The binder in this run covered a mostly helical surface on a bacterial DOD-type homing endonuclease domain-containing protein. Leucine, isoleucine and phenylalanine side chains give that surface a greasy middle, while glutamates, arginines and serines line its edges. The binder, a 65-residue miniprotein, lay across it mainly with its first two helices.

The target sequence: MIIMQKNVNSQSSTEGLLIAFFERNGCVRLVNEKRREQEGQKYKKGYEVRLVAYSEEELKIMRQLLLRVGFKVGKSYKKHYQIIQPIYGKTAVKWFTGRAKKLSS

The starting binder: QRRRAFAASPEQARRLVDAMGDFKELEERARERGLEERFRELFENLFNFSDEAIAEFLDLVEELQ

The predicted pose of the binder on its target:
């Protein structure tokens, strides 16, 4: 019955896979806090994580992983031969950067 | 089958991600060898995100290398 420890075991597996996708070719957009303080409401850039899929099949896996972790999964978009899956917000950026083995970048 | 670890190992996660990056090529190789239906079936099983599903898919990927 140990398999029914639902949240811990299942969550760790999906987190690991999701982080592996991020470490492969994901990226983040950070907010320049000094410029945001200086520019106020006119500063338009937000925190964002981008995962990059090479196929619709890969995107399908990514989207299911994101849902299982608890992220809001919005629209993806194509760019050349890639499919970009954004995840918006400071929480998402902290989640990915805090768990990726690439330190402090 | 007996990789009942509670989370996929970092090595297995990386292997899966690498295979997914080559998905279209692997699908074509599966087709050439008459294994396309099995390939798609194992891909669909990946959405269980279990160690068994991951291991079975990666075993087929290795066969297609």
């Amino acid at each position: 019955m140990i398999i029914m420890q639902k949240n811990v075991n299942s969550q760790s597996s999906t987190e690991g896979l999701l982080i592996a996708f991020f470490e492969r070719n994901g990226c983040v957009r950070l907010v320049n806090e000094k410029r945001r303080e200086q520019e106020g409401q006119k500063y338009k850039k937000g925190y964002e994580v981008r995962l990059v899929a090479y196929s619709e099949e890969e995107l399908k896996i990514m989207r299911q992983l994101l849902l299982r972790v608890g992220f809001k999964v919005g629209k993806s978009y194509k760019k050349h031969y890639q499919i970009i899956q954004p995840i918006y917000g400071k929480t998402a950026v902290k989640w990915f950067t805090g768990r990726a083995k690439k330190l402090s970048s | 089958q007996r990789r009942r670890a509670f989370a996929a190992s970092p090595e297995q996660a990386r292997r899966l991600v690498d295979a997914m990056g080559d998905f279209k090529e692997l699908e074509e190789r599966a087709r050439e060898r008459g294994l396309e239906e099995r390939f798609r079936e194992l891909f669909e099983n990946l959405f269980n995100f279990s160690d068994e599903a991951i291991a079975e898919f990666l075993d087929l990927v290795e066969e297609l290398q």

Every structure and outcome here is a model's prediction, and none has been tested at the bench. A script chose the substitutions, and each candidate was built from and compared with the best design so far, which I call the template.

The first candidate combined p.Ala7Glu, p.Phe43Met and p.Phe47Leu. Relative to the template, the trio was predicted to disfavor complex formation. The binder's Ala7 had rested on target Ser12, its Phe43 on target Glu57 and Ile61, and its Phe47 on target Lys60, Ile61 and Gln64, with a backbone hydrogen bond to Arg68. The candidate could not be placed on the target with confidence. Losing both aromatic rings from helix 2 may have uncovered Ile61, but the three changes cannot be judged separately.

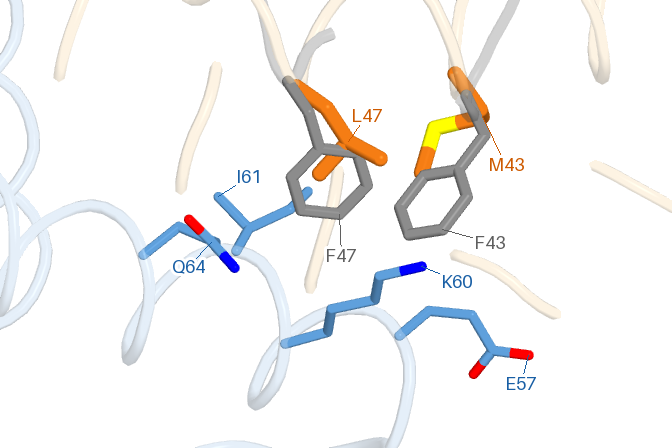
Binder p.Phe47Leu and p.Phe43Met by target Glu57, Lys60, Ile61 and Gln64, with old side chains in gray, new ones in orange and target residues in blue. Throughout, dashed lines are the polar contacts of just the one model drawn; the text goes by what most predictions agree on, which may be fewer bonds.

Next came p.Arg40Asn, in helix 2, which was predicted to make the binder bind worse. Neither the arginine nor the asparagine kept steady contact with the target. Elsewhere, binder Glu27 no longer sat close to target Glu57, which ought to ease repulsion if anything. The contacts do not explain this result.

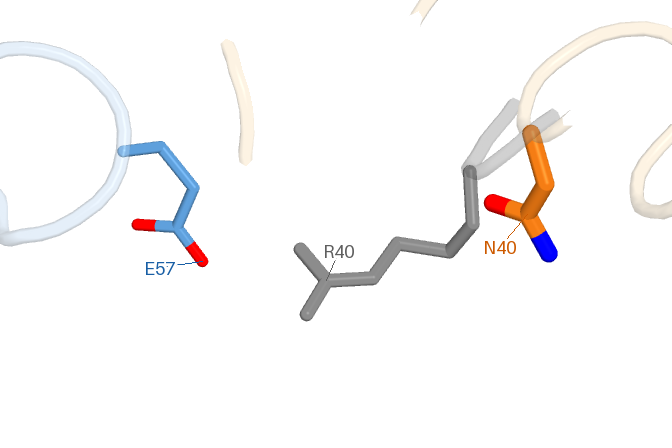
Binder p.Arg40Asn, shown with target Glu57.

With p.Asn48Met in place, modelled binding was about the same as for the template. The asparagine, in the binder's helix 2, only grazed target Arg68, and so did the methionine. The longer, greasier side chain apparently found nothing more to hold, and the template was kept.

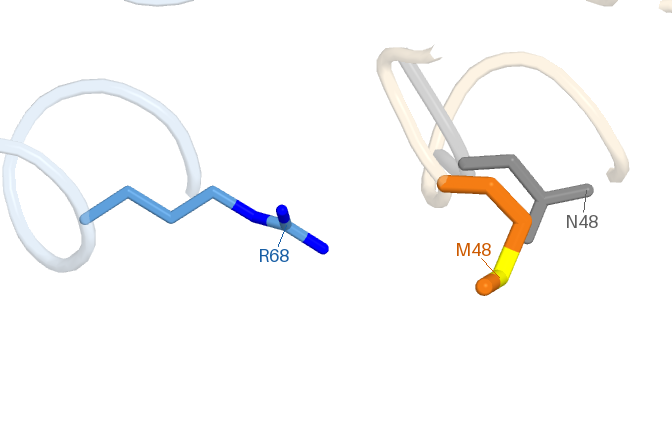
Binder p.Asn48Met beside target Arg68.

When p.Phe23Tyr was made in helix 1, predicted recognition of the target improved. Both rings lay against target Glu57. Elsewhere, binder Leu46 came to rest on target Ile61, while binder Ala7 let go of target Ser12. Tyrosine keeps the flat ring and adds a hydroxyl, which may suit a charged edge, although no new hydrogen bond appeared. The benefit could also reflect a small shift in how the binder sat. This candidate became the template.

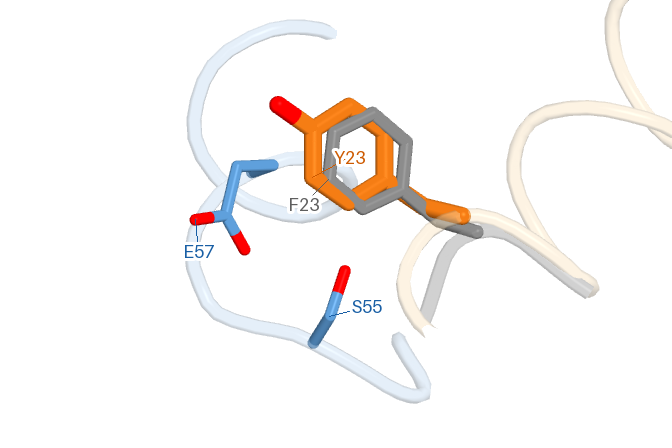
Binder p.Phe23Tyr near target Ser55 and Glu57.

One residue along, p.Lys24Arg reduced computed binding. The binder's lysine had leaned on target Ser55 and formed a salt bridge with Glu57, whereas the arginine held no steady contact. The like-charge encounter between binder Glu27 and target Glu57 also disappeared, without making up the loss. Since the positive charge was preserved, this spot seems to depend on the reach and shape of the side chain too.

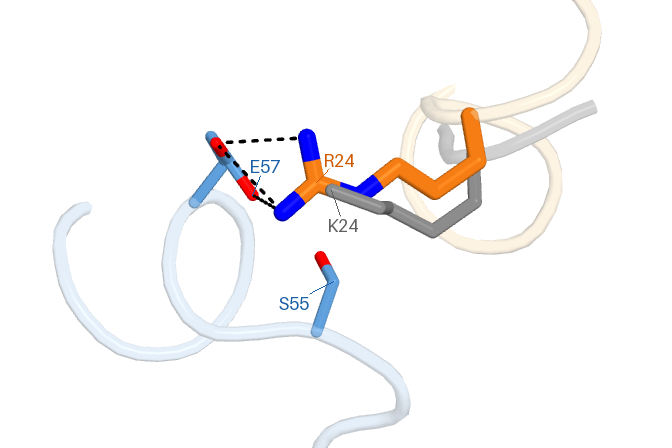
Binder p.Lys24Arg near target Ser55 and Glu57.

The binder with p.Tyr23Arg underperformed the template by a wide margin in the predictions. Its tyrosine had been pressed against target Glu57, and with arginine there was no reliable model of the complex. An arginine beside a glutamate looks attractive on paper. Yet phenylalanine and tyrosine had both been accommodated here, suggesting that the ring mattered more than an opposite charge.

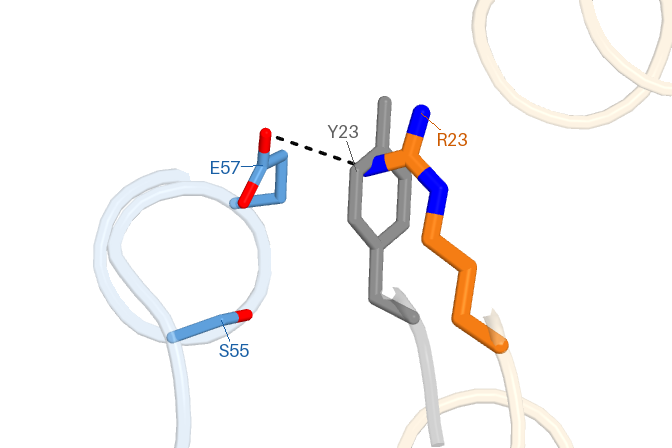
Binder p.Tyr23Arg, with target Ser55 and Glu57 drawn.

Another candidate brought together p.Leu16Glu, p.Val17Ala and p.Phe43Trp. Compared with the template, it seemed in the model to strongly disfavor complex formation. Binder Leu16 had touched target Leu17. Binder Val17 had nestled against target Ala20, Phe21 and Arg24, also hydrogen bonding to Arg24 through the backbone, and binder Phe43 had covered target Glu57 and Ile61. No dependable binding position emerged. A charge against leucine, a gap left by alanine and an oversized ring are all plausible causes, and this candidate cannot distinguish them.

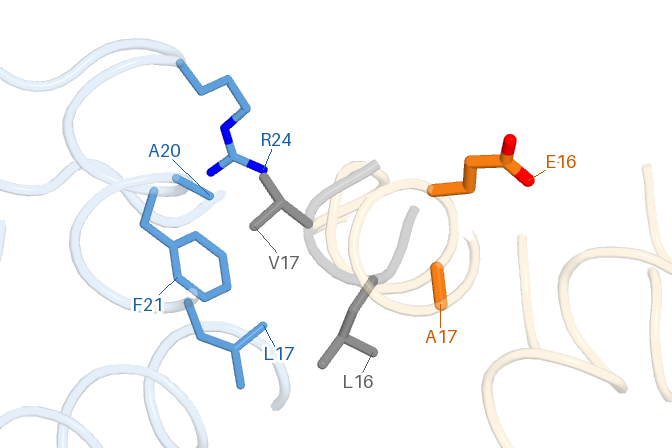
Binder p.Val17Ala and p.Leu16Glu, laid onto the template's pose, by target Leu17, Ala20, Phe21 and Arg24.

On its own, p.Val17Ile made the binder a much poorer partner, according to the prediction. The valine's fit against target Ala20, Phe21 and Arg24 gave way to a complex that could not be modelled confidently. Isoleucine is hydrophobic and branched like valine, with just one more carbon. The likely lesson is that this part of the target leaves helix 1 almost no spare room.

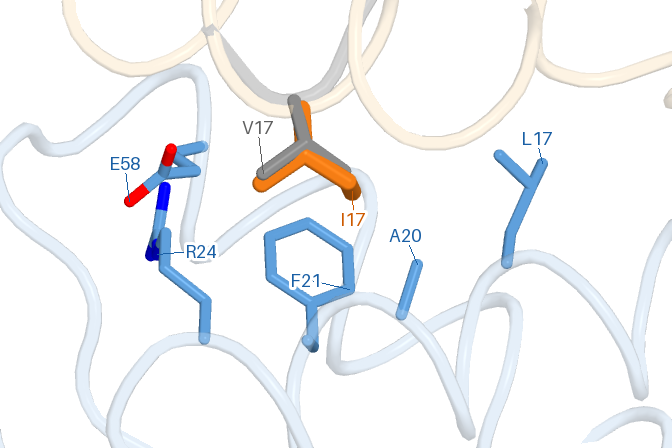
Binder p.Val17Ile among target Leu17, Ala20, Phe21, Arg24 and Glu58.

With p.Ala13Ile, p.Lys24Tyr and p.Phe43Gln in place, expected binding was far weaker than for the template. Binder Ala13 had sat against target Leu17, binder Lys24 had engaged target Ser55 and Glu57, and binder Phe43 had lain over target Glu57 and Ile61. The new arrangement was too uncertain to read. Tyrosine cannot keep the lysine's salt bridge, and glutamine offers less nonpolar surface than phenylalanine, but no single substitution can be blamed.

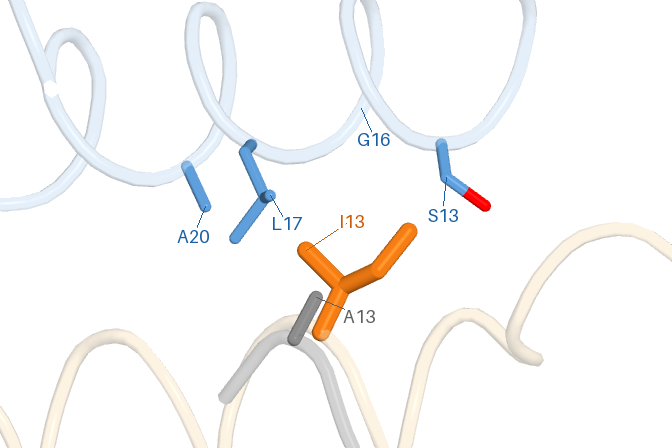
Binder p.Ala13Ile near target Ser13, Gly16, Leu17 and Ala20.

When p.Arg4Met was introduced in the binder's N-terminal loop, predicted recognition deteriorated sharply. The arginine had made no lasting contact with the target, yet the methionine version had no trustworthy docked position. The contacts offer no explanation, a reminder that a residue without a visible partner is not necessarily free to change.

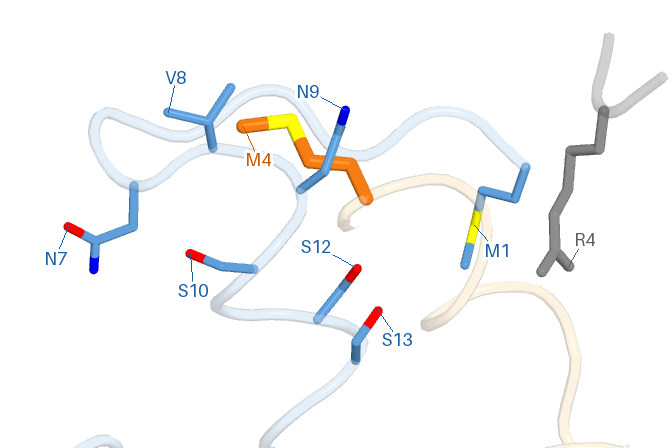
Binder p.Arg4Met, laid onto the template's pose, near target residues including Asn9, Ser10, Ser12 and Ser13.

Back in helix 1, p.Lys24His lowered modelled binding. Where the lysine had touched target Ser55 and paired with Glu57, histidine only brushed both. Binder Met20 also lost target Phe21, binder Leu46 lost target Ile61, and binder Glu27 was no longer close to target Glu57. Histidine is shorter and mostly uncharged at neutral pH. Taken with the arginine result, this suggests that lysine had a particularly suitable combination of charge and geometry.

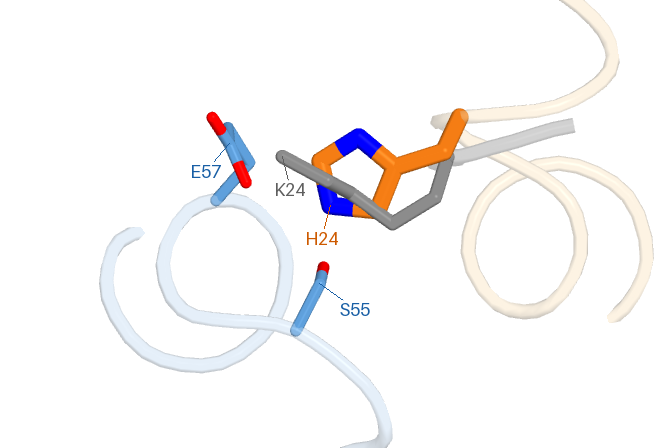
Binder p.Lys24His beside target Ser55 and Glu57.

The binder carrying p.Phe43Asn was computed to fall far short of the template. The phenylalanine had spanned target Glu57 and Ile61, and with asparagine the model could not settle on a complex. A small amide is a poor cover for isoleucine, and it might weaken the binder's own packing as well. This candidate isolated a position previously changed only in combinations, and it pointed to a need for well-fitted hydrophobic bulk.

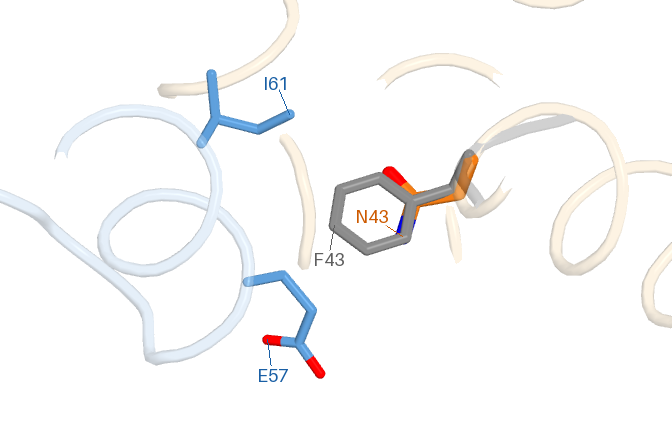
Binder p.Phe43Asn, laid onto the template's pose, by target Glu57 and Ile61.

Relative to the template, p.Phe47Tyr appeared to leave predicted complex formation unaffected. The tyrosine lay on target Lys60, Ile61 and Gln64 just as the phenylalanine had, and the backbone hydrogen bond to target Arg68 remained. Binder Glu27 again ceased to crowd target Glu57, with no evident benefit. The ring presumably did the work while the hydroxyl was merely tolerated. The template kept its phenylalanine.

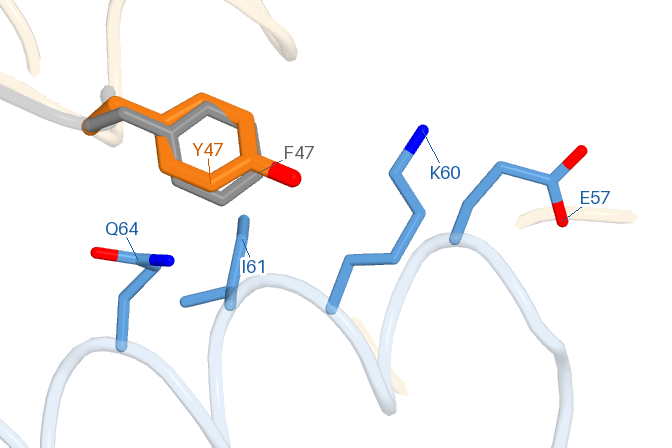
Binder p.Phe47Tyr by target Glu57, Lys60, Ile61 and Gln64.

In helix 1, p.Met20Leu was predicted to make the binder bind much better. In the template, the methionine lay against target Phe21 and Glu58. Leucine kept Glu58 and traded Phe21 for Ile61, the target residue that binder Phe43, Leu46 and Phe47 also touched. Branched, less flexible and comfortable in a helix, leucine may have closed the hydrophobic cluster around Ile61 more snugly. This candidate became the new template.

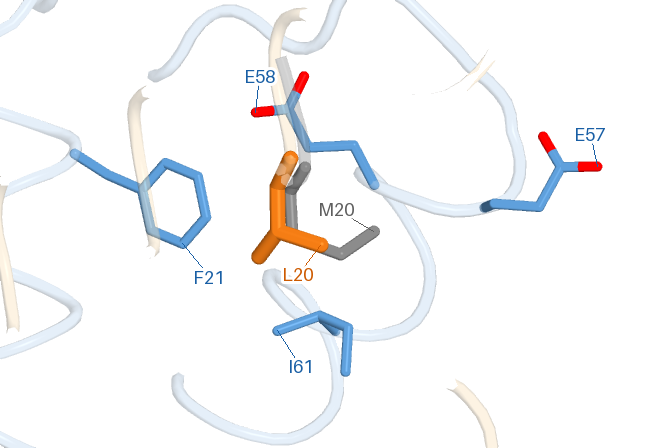
Binder p.Met20Leu among target Phe21, Glu57, Glu58 and Ile61.

With p.Ala13His, p.Asp22Arg and p.Asn48Ser added, computed binding was stronger than for that template. Binder Ala13 had only skimmed target Gly16, Leu17 and Ala20, whereas histidine settled against Ser13, Gly16 and Leu17. Binder Ser48 made a backbone hydrogen bond with target Arg68, which the asparagine had hardly reached. Binder position 22 had no steady partner before or after. The histidine may have filled the space that glycine's missing side chain leaves open, but the credit cannot be divided. All three substitutions were carried into the template.

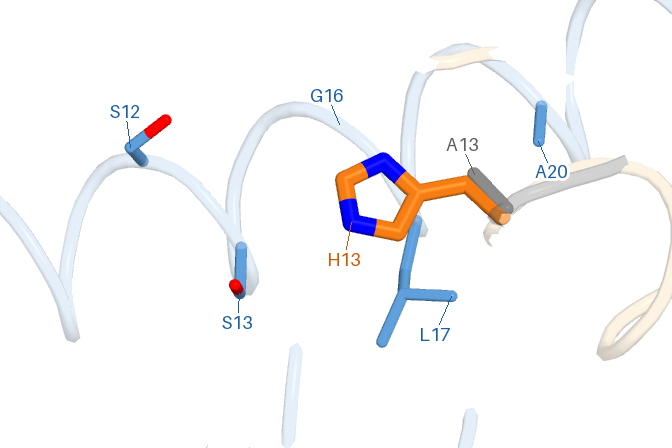
Binder p.Ala13His near target Ser12, Ser13, Gly16, Leu17 and Ala20.

When p.His13Thr, p.Arg14Trp and p.Leu20Arg were made together, modelled recognition became far worse. Binder His13 had rested on target Ser13, Gly16 and Leu17, binder Arg14 had just reached target Ala20, and binder Leu20 had fitted against target Glu58 and Ile61. The candidate gave no convincing complex. Pushing a charge into the cluster around Ile61 is a reasonable suspect, even with Glu58 nearby, though the smaller threonine or bulky tryptophan could also be responsible.

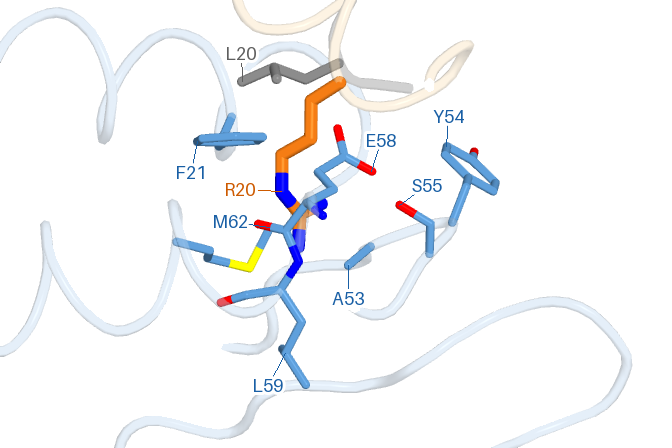
Binder p.Leu20Arg, laid onto the template's pose, near target residues including Phe21, Tyr54, Glu58 and Met62.

In the same template, p.Val17Tyr greatly reduced predicted binding. The binder's valine had still been tucked against target Ala20, Phe21 and Arg24, with its backbone hydrogen bond to Arg24, and the tyrosine version could not be positioned with any certainty. As with isoleucine, the simplest reading is that a larger side chain did not fit.

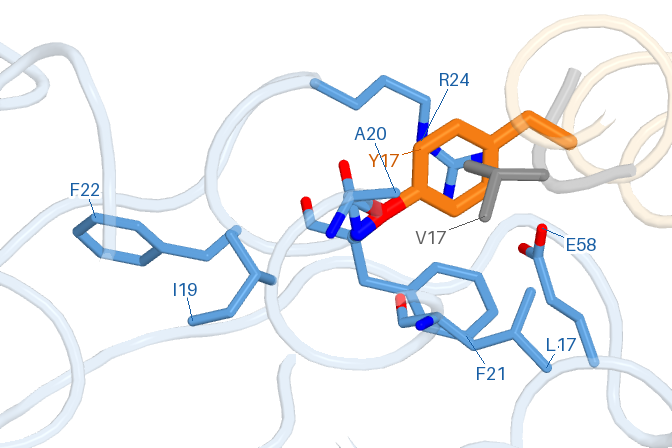
Binder p.Val17Tyr among target residues including Leu17, Ala20, Phe21, Arg24 and Glu58.

The best design overall therefore carried p.Ala13His, p.Met20Leu, p.Asp22Arg, p.Phe23Tyr and p.Asn48Ser. It was predicted to bind far better than the starting binder, and its interface was modelled with confidence.

Its sequence: QRRRAFAASPEQHRRLVDALGRYKELEERARERGLEERFRELFENLFSFSDEAIAEFLDLVEELQ

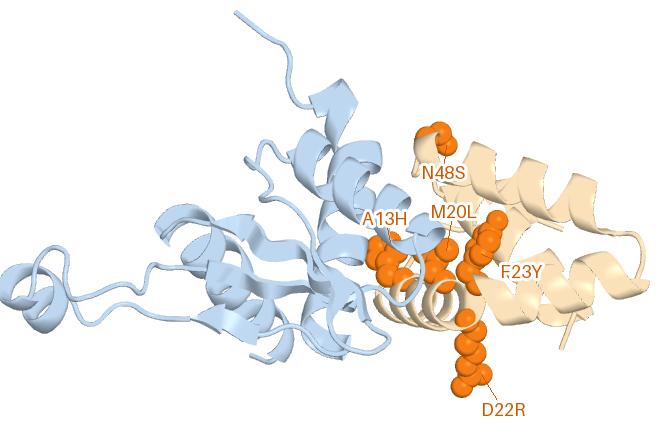
The whole final complex, with the target in pale blue, the binder in pale orange and side chains that differ from the start as orange spheres.

For this target, the predictions favor a closely fitted hydrophobic center. Around target Ile61, that means leucine at binder position 20, phenylalanine at 43 and either phenylalanine or tyrosine at 47. Binder Leu46 and Phe49 complete that cluster, and binder Leu16 covers target Leu17, although none of these was tested alone. Against target Ala20, Phe21 and Arg24, binder position 17 does best with a compact valine.

At the edges, the predictions favor an aromatic ring at binder position 23, preferably tyrosine, and lysine at 24, both facing target Glu57. Histidine at 13, arginine at 22 and serine at 48 are supported only as a set. The changes to avoid are extra bulk at 17, a small polar residue at 43, arginine at 23, and arginine or histidine at 24. Binder Arg4 and Arg40 are also best left alone, since replacing either lowered predicted binding even though neither held the target steadily.